# Substitutions in a minibinder against a HEPN domain-containing protein

The starting design is an 86-residue minibinder modelled against a HEPN domain-containing protein from candidate division MSBL1, whose sequence here may represent a single domain.

Target sequence: MENSKKIQKYMNSAREWLRAAEKVVEAEPNPAAFNALHAIELAAKACLMDETGEEFTTHQIGGSFGKHFREEIGERKAKRLNRLMMEYSRLRYPNAKSINSEESKKILKFAKEFVKDTVPTLLQ

Starting design: MKEPKTIEEARELVKKEGAKKPLEVLEVLHDLIKEAVAQDDEDKENRIDGYIDVLLEFLEIVDEVEFSPEELDKIWDGMDKIMEYF

The predicted pose of the binder on its target:
Amino acid sequence: MENSKKIQKYMNSAREWLRAAEKVVEAEPNPAAFNALHAIELAAKACLMDETGEEFTTHQIGGSFGKHFREEIGERKAKRLNRLMMEYSRLRYPNAKSINSEESKKILKFAKEFVKDTVPTLLQ
Amino acid sequence: MKEPKTIEEARELVKKEGAKKPLEVLEVLHDLIKEAVAQDDEDKENRIDGYIDVLLEFLEIVDEVEFSPEELDKIWDGMDKIMEYF
């Protein structure tokens, strides 16, 4: 009930950040990657809240997500999520290496699948 | 396990022991990163970036080696705890 509303707010926010990433990926690969990674985090938190009843307030949710969902989404996708959450942590620091356009587009492609397909399937 | 004191030594530890003793490597990295983040000096951001590179190299090993499901759960728990410092 209350978590159901929060889950929807997380998903609505995730979709908003995903749209922002899509709009800028060609011109601004670093901001696009950050927006896509933030969308992934929010969608992952929605799943974790639905599964556990607990709202995750930290950025570090890759291991928790994998523990709960790796059998449903597969090891490859779970491992990639964990790697992406690590890149997300790096991008919060001003001295972070730039993400090139090719890498940013790969991150966005994963984020689109994750937010639009993977997570909605897990939430059903 | 010999405790590394530099990012380069940590990288070598991951390369040498990451596949054989992943949980011991994670424990060592946890202690190193906790100390590295606690030091508030002009090199802190570069140290953090360097340790994230070490963790990404460790994840390459996790991607390549076929660990048991139980071992993977523990590896991921350890990774999450380390990432809380960032």
């Amino acid at each position: 009930m209350e978590n159901s509303k929060k889950i929807q707010k997380y998903m609505n926010s995730a979709r908003e950040w995903l749209r922002a990433a899509e709009k800028v990926v060609e011109a601004e690969p670093n901001p696009a990657a950050f927006n896509a990674l933030h969308a992934i985090e929010l969608a992952a938190k929605a799943c974790l809240m639905d599964e556990t009843g607990e709202e995750f307030t930290t950025h570090q949710i890759g291991g928790s997500f994998g523990k709960h969902f790796r059998e449903e989404i597969g090891e490859r996708k779970a491992k990639r999520l964990n790697r992406l959450m690590m890149e997300y942590s790096r991008l919060r620091y001003p001295n972070a290496k730039s993400i090139n356009s090719e890498e940013s587009k790969k991150i966005l492609k994963f984020a689109k699948e994750f937010v639009k397909d993977t997570v909605p399937t897990l939430l059903q | 396990m010999k405790e590394p004191k530099t990012i380069e030594e940590a990288r070598e530890l991951v390369k040498k022991e990451g596949a054989k003793k992943p949980l011991e490597v994670l424990e060592v990295l946890h202690d190193l990163i906790k100390e590295a983040v606690a030091q508030d000096d002009e090199d802190k951001e570069n140290r953090i970036d360097g340790y994230i590179d070490v963790l990404l190299e460790f994840l390459e090993i996790v991607d390549e080696v076929e660990f048991s499901p139980e071992e993977l759960d523990k590896i991921w728990d350890g990774m999450d705890k380390i990432m809380e410092y960032f």

The binder lies against a largely helical, basic surface using its third and fourth helices. On helix 3, Ile52, Leu55, Leu56 and Leu59 cover target Arg83, Met86 and Arg90, while Asp49, Asp53 and Asp63 form salt bridges with those arginines. On helix 4, Trp76 lies over target Gly63, Gly66 and Ala78, and Asp73 and Asp77 pair with target Arg70 and Lys67, respectively.

All structures and outcomes are computed rather than measured, and real binding may differ. Each variant is built on and compared with the working design, the best one up to that point.

## Glu45Ala

The predicted effect of Glu45Ala on binding is neutral. Binder Glu45, on helix 3, rests against target Pro94 and makes a backbone-mediated hydrogen bond with Asn95, whereas alanine only grazes Asn95. These loop contacts appear dispensable in this background. The starting design remains the working design.

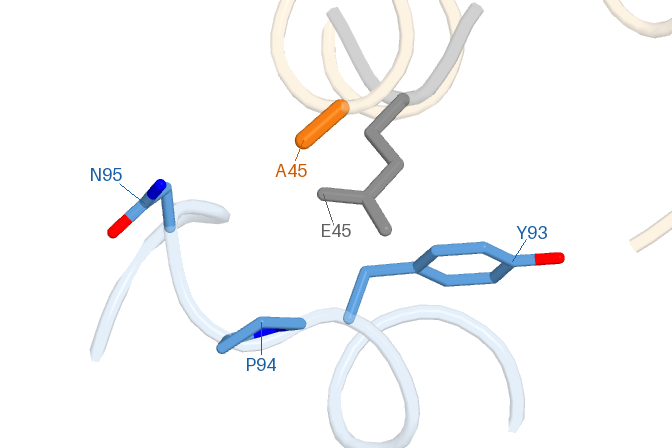
Glu45Ala beside target Tyr93, Pro94 and Asn95, with the old side chain in gray, the new one in orange and target residues in blue. Here and below, any dashes link polar atoms that lie close in one sampled model; the discussion ignores those that don't recur across predictions.

## Leu56Trp

Leu56Trp is predicted to weaken the interaction with the target. Binder Leu56 lies against target Met86 in the middle of helix 3's contact face. The variant cannot be placed reliably, so its contacts are unknown, although an indole ring may be too bulky here. Leucine is retained.

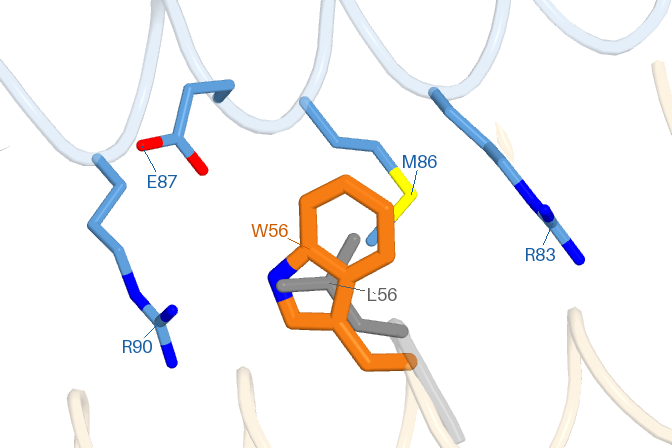
Leu56Trp with target Arg83, Met86, Glu87 and Arg90.

## Trp76Ile + Met83Glu

After Trp76Ile + Met83Glu, predicted binding is reduced. The model finds no dependable arrangement for the complex. Isoleucine would cover less of the target's Gly63 and Gly66 patch than tryptophan, and glutamate brings charge to where binder Met83 meets target Gln60 and Met86. Either could be responsible, and neither is kept.

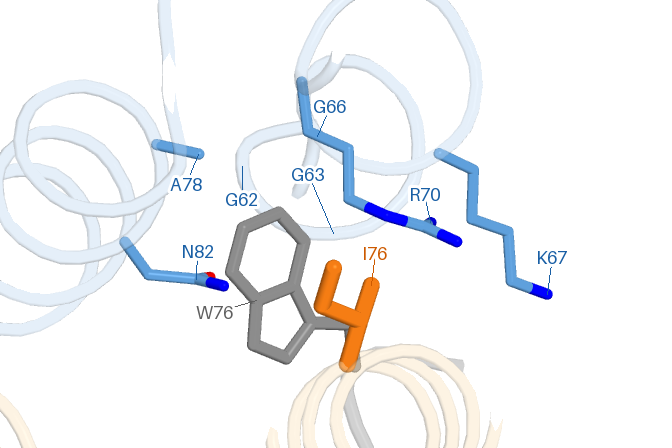
Trp76Ile with target Gly63, Gly66, Lys67, Arg70 and Ala78.

## Trp76Phe

Trp76Phe is predicted to be highly beneficial. Phenylalanine keeps the contacts with target Gly63, Gly66, Ala78 and Lys79, leaves Arg70, and adds Lys67 and Asn82. Glycines expose a helix's backbone to a flat ring, and the smaller ring may let the binder seat better. Consistent with this, binder Ile52 reaches target Met86 and binder Leu56 reaches target Glu87, although hydrogen bonds to target Tyr93 and Asn95 are lost. This variant becomes the working design.

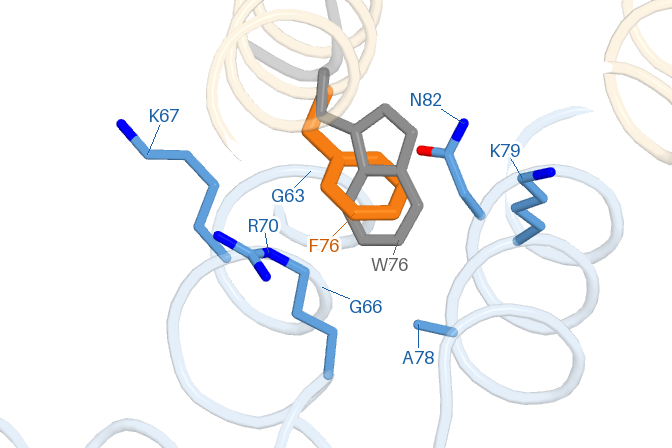
Trp76Phe among target Gly63, Gly66, Lys67, Ala78, Lys79 and Asn82.

## Asp80Gly

Asp80Gly, on helix 4, strongly disfavors binding in the model. Binder Asp80 hydrogen-bonds to the backbone of target Gly63 and Ser64, with a further bond to Ser64. Glycine has no side chain to supply these bonds and scarcely reaches the target; it may also loosen the binder's helix. The substitution is discarded.

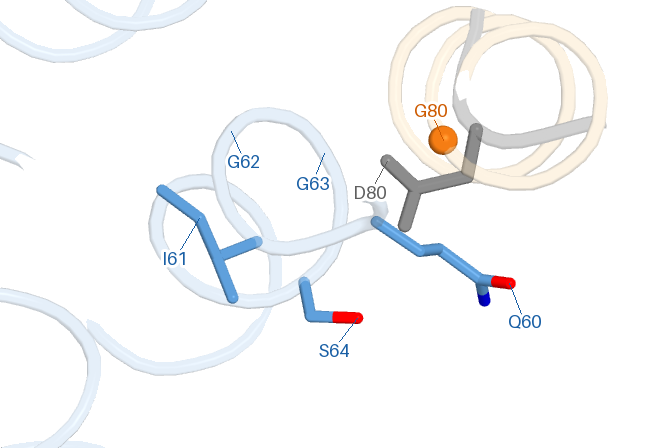
Asp80Gly beside target Gln60, Gly63 and Ser64.

## Leu72Phe + Asp73Leu

Carrying Leu72Phe + Asp73Leu, the design is expected to bind much more weakly. Its placement on the target is uncertain. Binder Leu72 ordinarily sits among target Arg70, Glu75 and Lys79, and binder Asp73 forms a salt bridge with Arg70 that leucine cannot make. Added bulk and lost charge are both plausible causes, and the pair is dropped.

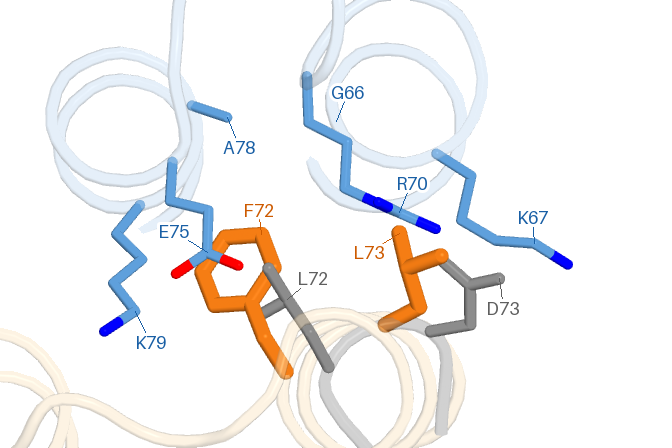
Leu72Phe + Asp73Leu, laid onto the earlier design's pose, with target Lys67, Arg70, Glu75 and Lys79.

## Leu56Gly

The predicted effect of Leu56Gly is highly unfavorable. In the working design, binder Leu56 touches target Met86, Glu87 and Arg90. The variant yields no trustworthy complex, but glycine presumably leaves a gap and destabilizes helix 3. Together with the tryptophan result, this suggests a preference for a medium-sized nonpolar side chain. Leucine stays.

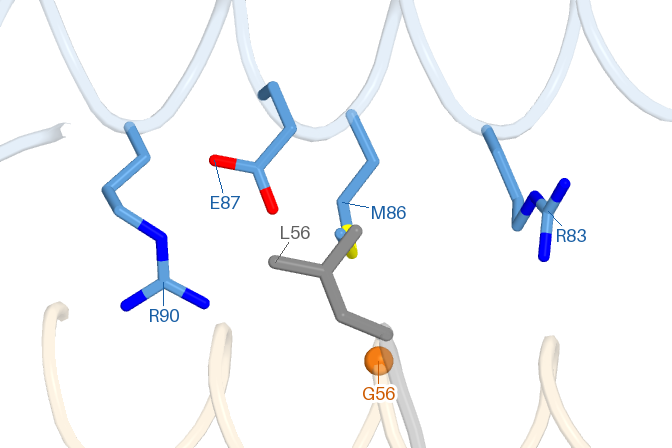
Leu56Gly facing target Met86, Glu87 and Arg90.

## Phe76Met

Phe76Met is predicted to weaken the interaction greatly. Methionine retains only the contact with target Asn82, giving up Gly63, Gly66, Lys67, Ala78 and Lys79. The contacts that binder Ile52 and Leu56 gained with phenylalanine also disappear. A flexible, nonpolar chain seems a poor replacement for a rigid ring on this patch, and phenylalanine is kept.

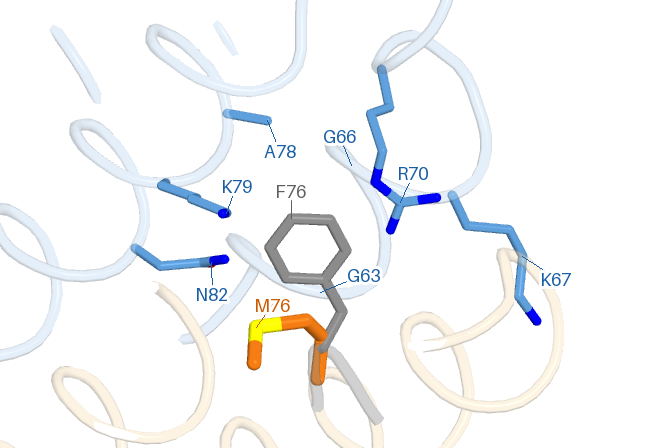
Phe76Met with target Gly63, Gly66, Lys67, Ala78, Lys79 and Asn82.

## Glu45Asp + Leu59Phe

After Glu45Asp + Leu59Phe, computed binding falls sharply. The shorter Asp45 of the binder only brushes target Pro94. Binder Phe59 keeps leucine's contacts with target Arg83 and Met86 and adds Lys79 and Asn82, but binder Ile52 and Leu55 both lose Met86. The ring may displace its neighbors, although the substitutions are not tested separately. Neither is carried forward.

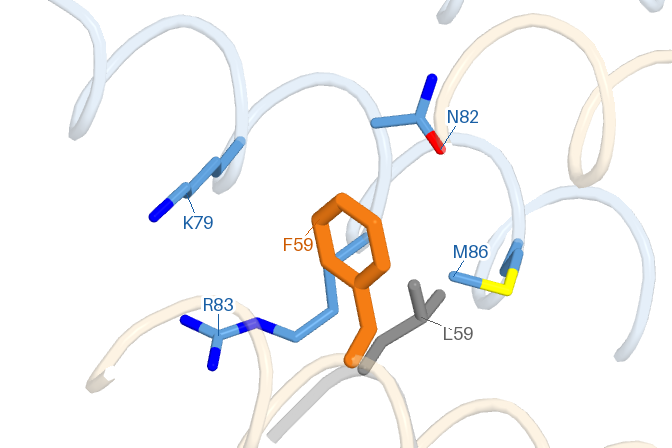
Leu59Phe with target Lys79, Asn82, Arg83 and Met86.

## Leu72Tyr

Leu72Tyr is predicted to be highly detrimental. Tyrosine preserves leucine's contacts with target Arg70, Glu75 and Lys79 and extends to Gly66. Meanwhile, binder Phe76, one helical turn away, loses target Gly63, Gly66 and Lys67. The two rings probably compete for space, so a contact gained at one position costs packing at another. Leucine is retained.

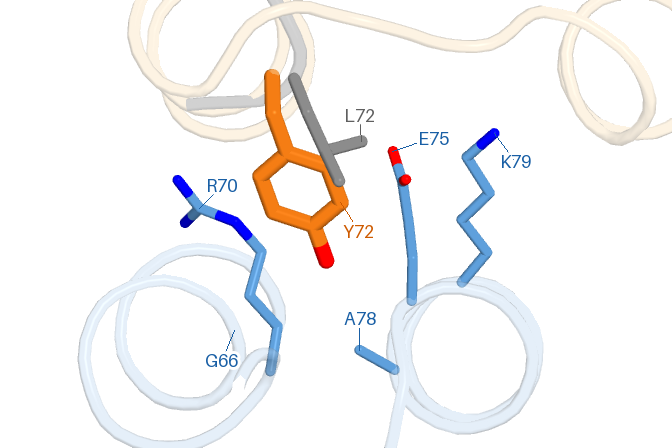
Leu72Tyr near target Gly66, Arg70, Glu75 and Lys79.

## Phe86Tyr

Phe86Tyr, at the binder's C terminus, strongly disfavors binding in the model. Phenylalanine touches target Met86 and Tyr93. Tyrosine keeps Tyr93 and makes a backbone-mediated hydrogen bond with target Arg92, but loses Met86. The hydroxyl may suit this nonpolar contact poorly, though the contacts do not explain so large an effect. The working design is unchanged.

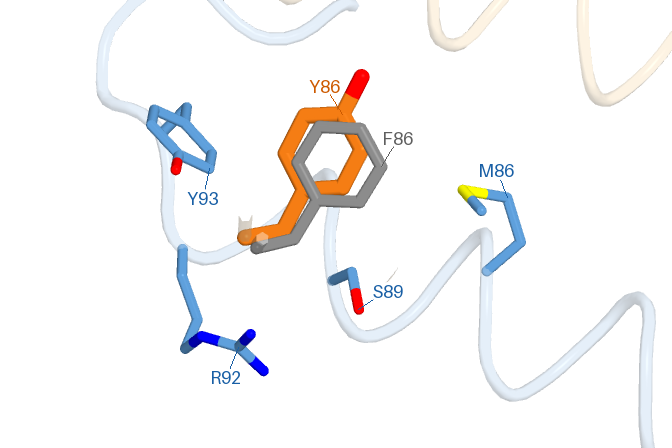
Phe86Tyr with target Met86, Arg92 and Tyr93.

## Asp49Ala

Carrying Asp49Ala, the design is expected to bind more strongly. Binder Asp49 paired with target Arg90 in the starting design, but now merely skirts target Asn95 and Ala96. Alanine likewise makes little contact, while binder Met83 gains target His59. Replacing an unpaired charge with a helix-favoring residue may help, but the contacts alone do not establish why. This variant becomes the working design.

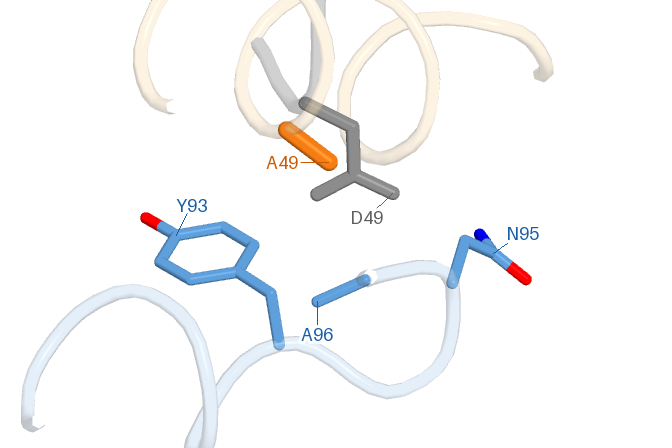
Asp49Ala near target Tyr93, Asn95 and Ala96.

## Phe76Met in the Ala49 background

The predicted effect of Phe76Met in this background is unfavorable. Methionine again touches only target Asn82, and binder Asp80 loses a hydrogen bond to target Ser64. The repeated loss of coverage supports the inference that the glycine patch prefers a flat ring. Phenylalanine remains in place.

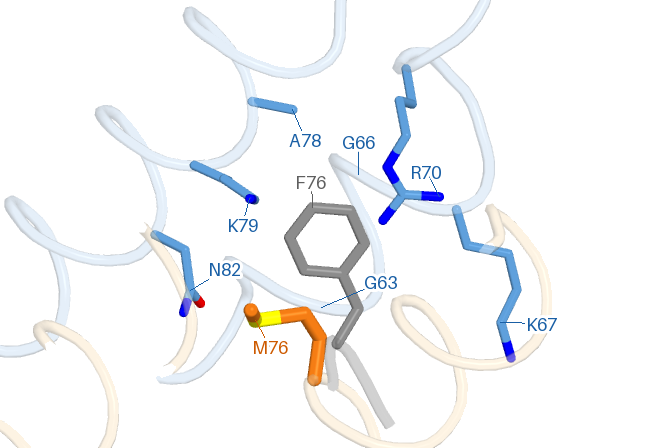
Phe76Met against target Gly63, Gly66, Ala78 and Asn82.

## Asp63Asn

Asp63Asn is predicted to leave the interaction about as it was. At the end of helix 3, binder Asp63 forms a salt bridge with target Arg83, whereas the neutral asparagine rests against target Lys79. The ion pair may contribute little, or the new contact may compensate for it. The working design keeps aspartate.

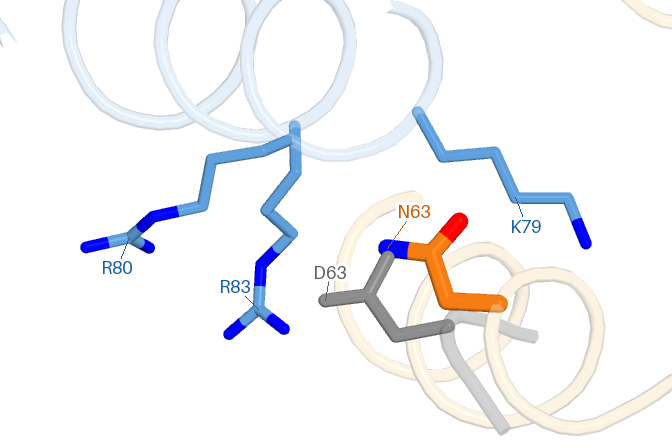
Asp63Asn beside target Lys79, Arg80 and Arg83.

## Ile52Val + Asp73Ser

After Ile52Val + Asp73Ser, predicted binding is greatly reduced. Binder Val52 still meets target Met86 and Arg90 but falls short of Tyr93. Binder Ser73 loses the salt bridge with target Arg70 and hardly touches Lys67, and binder Leu72 also loses Arg70. Both helices thus give up contacts, and the effect cannot be assigned to one substitution. Both are discarded.

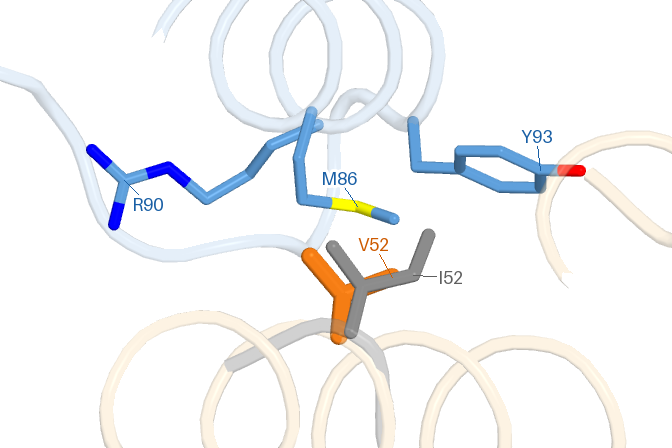
Ile52Val with target Met86, Arg90 and Tyr93.

## Leu55Met + Leu56Trp

Leu55Met + Leu56Trp is predicted to be detrimental. Binder Met55 touches target Met86 as leucine does. Binder Trp56 keeps target Met86, Glu87 and Arg90 and adds a hydrogen bond to Glu87, but binder Phe76 loses target Lys79 and binder Glu45 loses target Pro94. The indole may shift the binder, in keeping with Leu56Trp alone, although a contribution from methionine is not excluded. Both leucines stay.

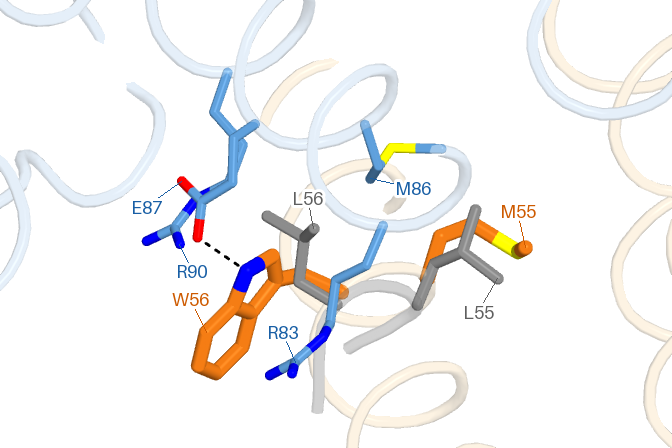
Leu55Met + Leu56Trp facing target Arg83, Met86, Glu87 and Arg90.

## Glu60Gln + Asp80Asn

Glu60Gln + Asp80Asn favors binding in the model. On helix 3, binder Gln60 largely gives up glutamate's contact with target Arg83. On helix 4, binder Asn80 preserves the hydrogen bonds to target Gly63 and Ser64 and also packs against Ser64, while binder Phe76 gains target Arg70. A neutral amide may supply these bonds at a lower desolvation cost than a carboxylate, but neither substitution is isolated. Both enter the working design.

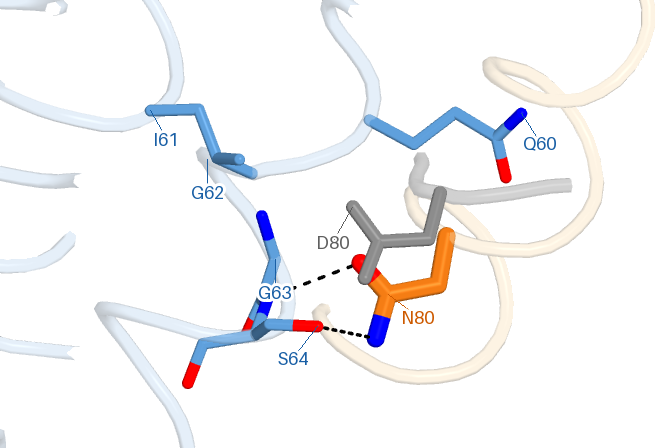
Asp80Asn beside target Gln60, Gly63 and Ser64.

## Met79Tyr

Carrying Met79Tyr, the design is expected to bind more weakly. Both side chains touch target Asn82 from helix 4, so the ring gains no new partner. Elsewhere, binder Phe76, Glu84 and Phe86 lose target Lys79, Gln60 and Met86, respectively. The bulkier residue may nudge the helix out of position, and methionine is retained.

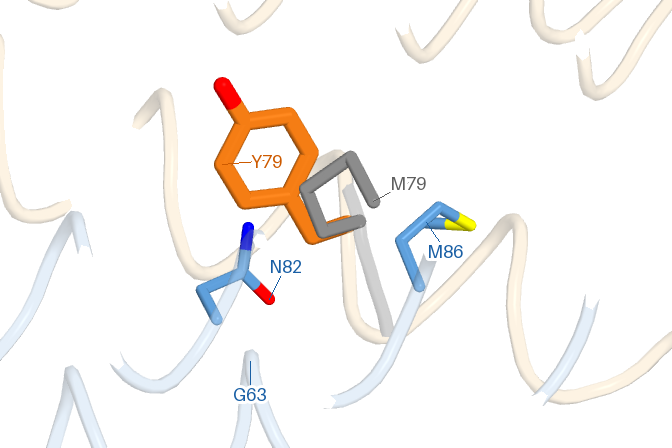
Met79Tyr with target Gly63, Asn82 and Met86.

## Final design

The best design overall carries Asp49Ala + Glu60Gln + Trp76Phe + Asp80Asn. It is predicted to bind far better than the starting design, and its interface is modelled with confidence.

Final sequence: MKEPKTIEEARELVKKEGAKKPLEVLEVLHDLIKEAVAQDDEDKENRIAGYIDVLLEFLQIVDEVEFSPEELDKIFDGMNKIMEYF

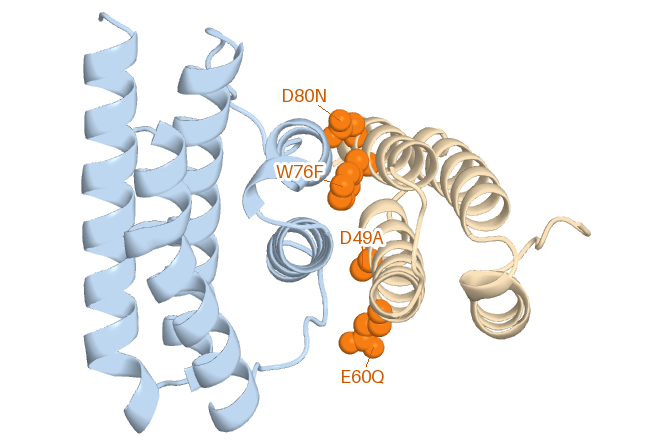
The whole final complex, with the target in pale blue, the binder in pale orange and side chains that differ from the start as orange spheres.

## What the target wants from a binder

The predictions favor a compact aromatic ring at binder position 76, lying over target Gly63, Gly66 and Ala78; phenylalanine outperforms both tryptophan and methionine. Nearby, position 80 suits a short polar side chain that hydrogen-bonds to target Gly63 and Ser64, and the charge appears unnecessary. Binder Leu72 and Met79 flank the ring, and both fare better than tyrosine.

Around target Met86, the predictions favor medium-sized aliphatic residues at binder positions 52, 55, 56 and 59, with the most direct evidence for Leu56, and phenylalanine over tyrosine at the C terminus. Binder Asp53, Asp73 and Asp77 complement target Arg90, Arg70 and Lys67. Both variants lacking Asp73 fare much worse, though each carries a second substitution. Other acids appear less important: position 49 prefers alanine, and positions 45 and 63 tolerate the neutral residues tried.

The changes to avoid, on these predictions, are glycine at binder positions 56 and 80 and larger aromatic side chains at positions that already fit, where added bulk tends to cost neighboring residues their hold on the target.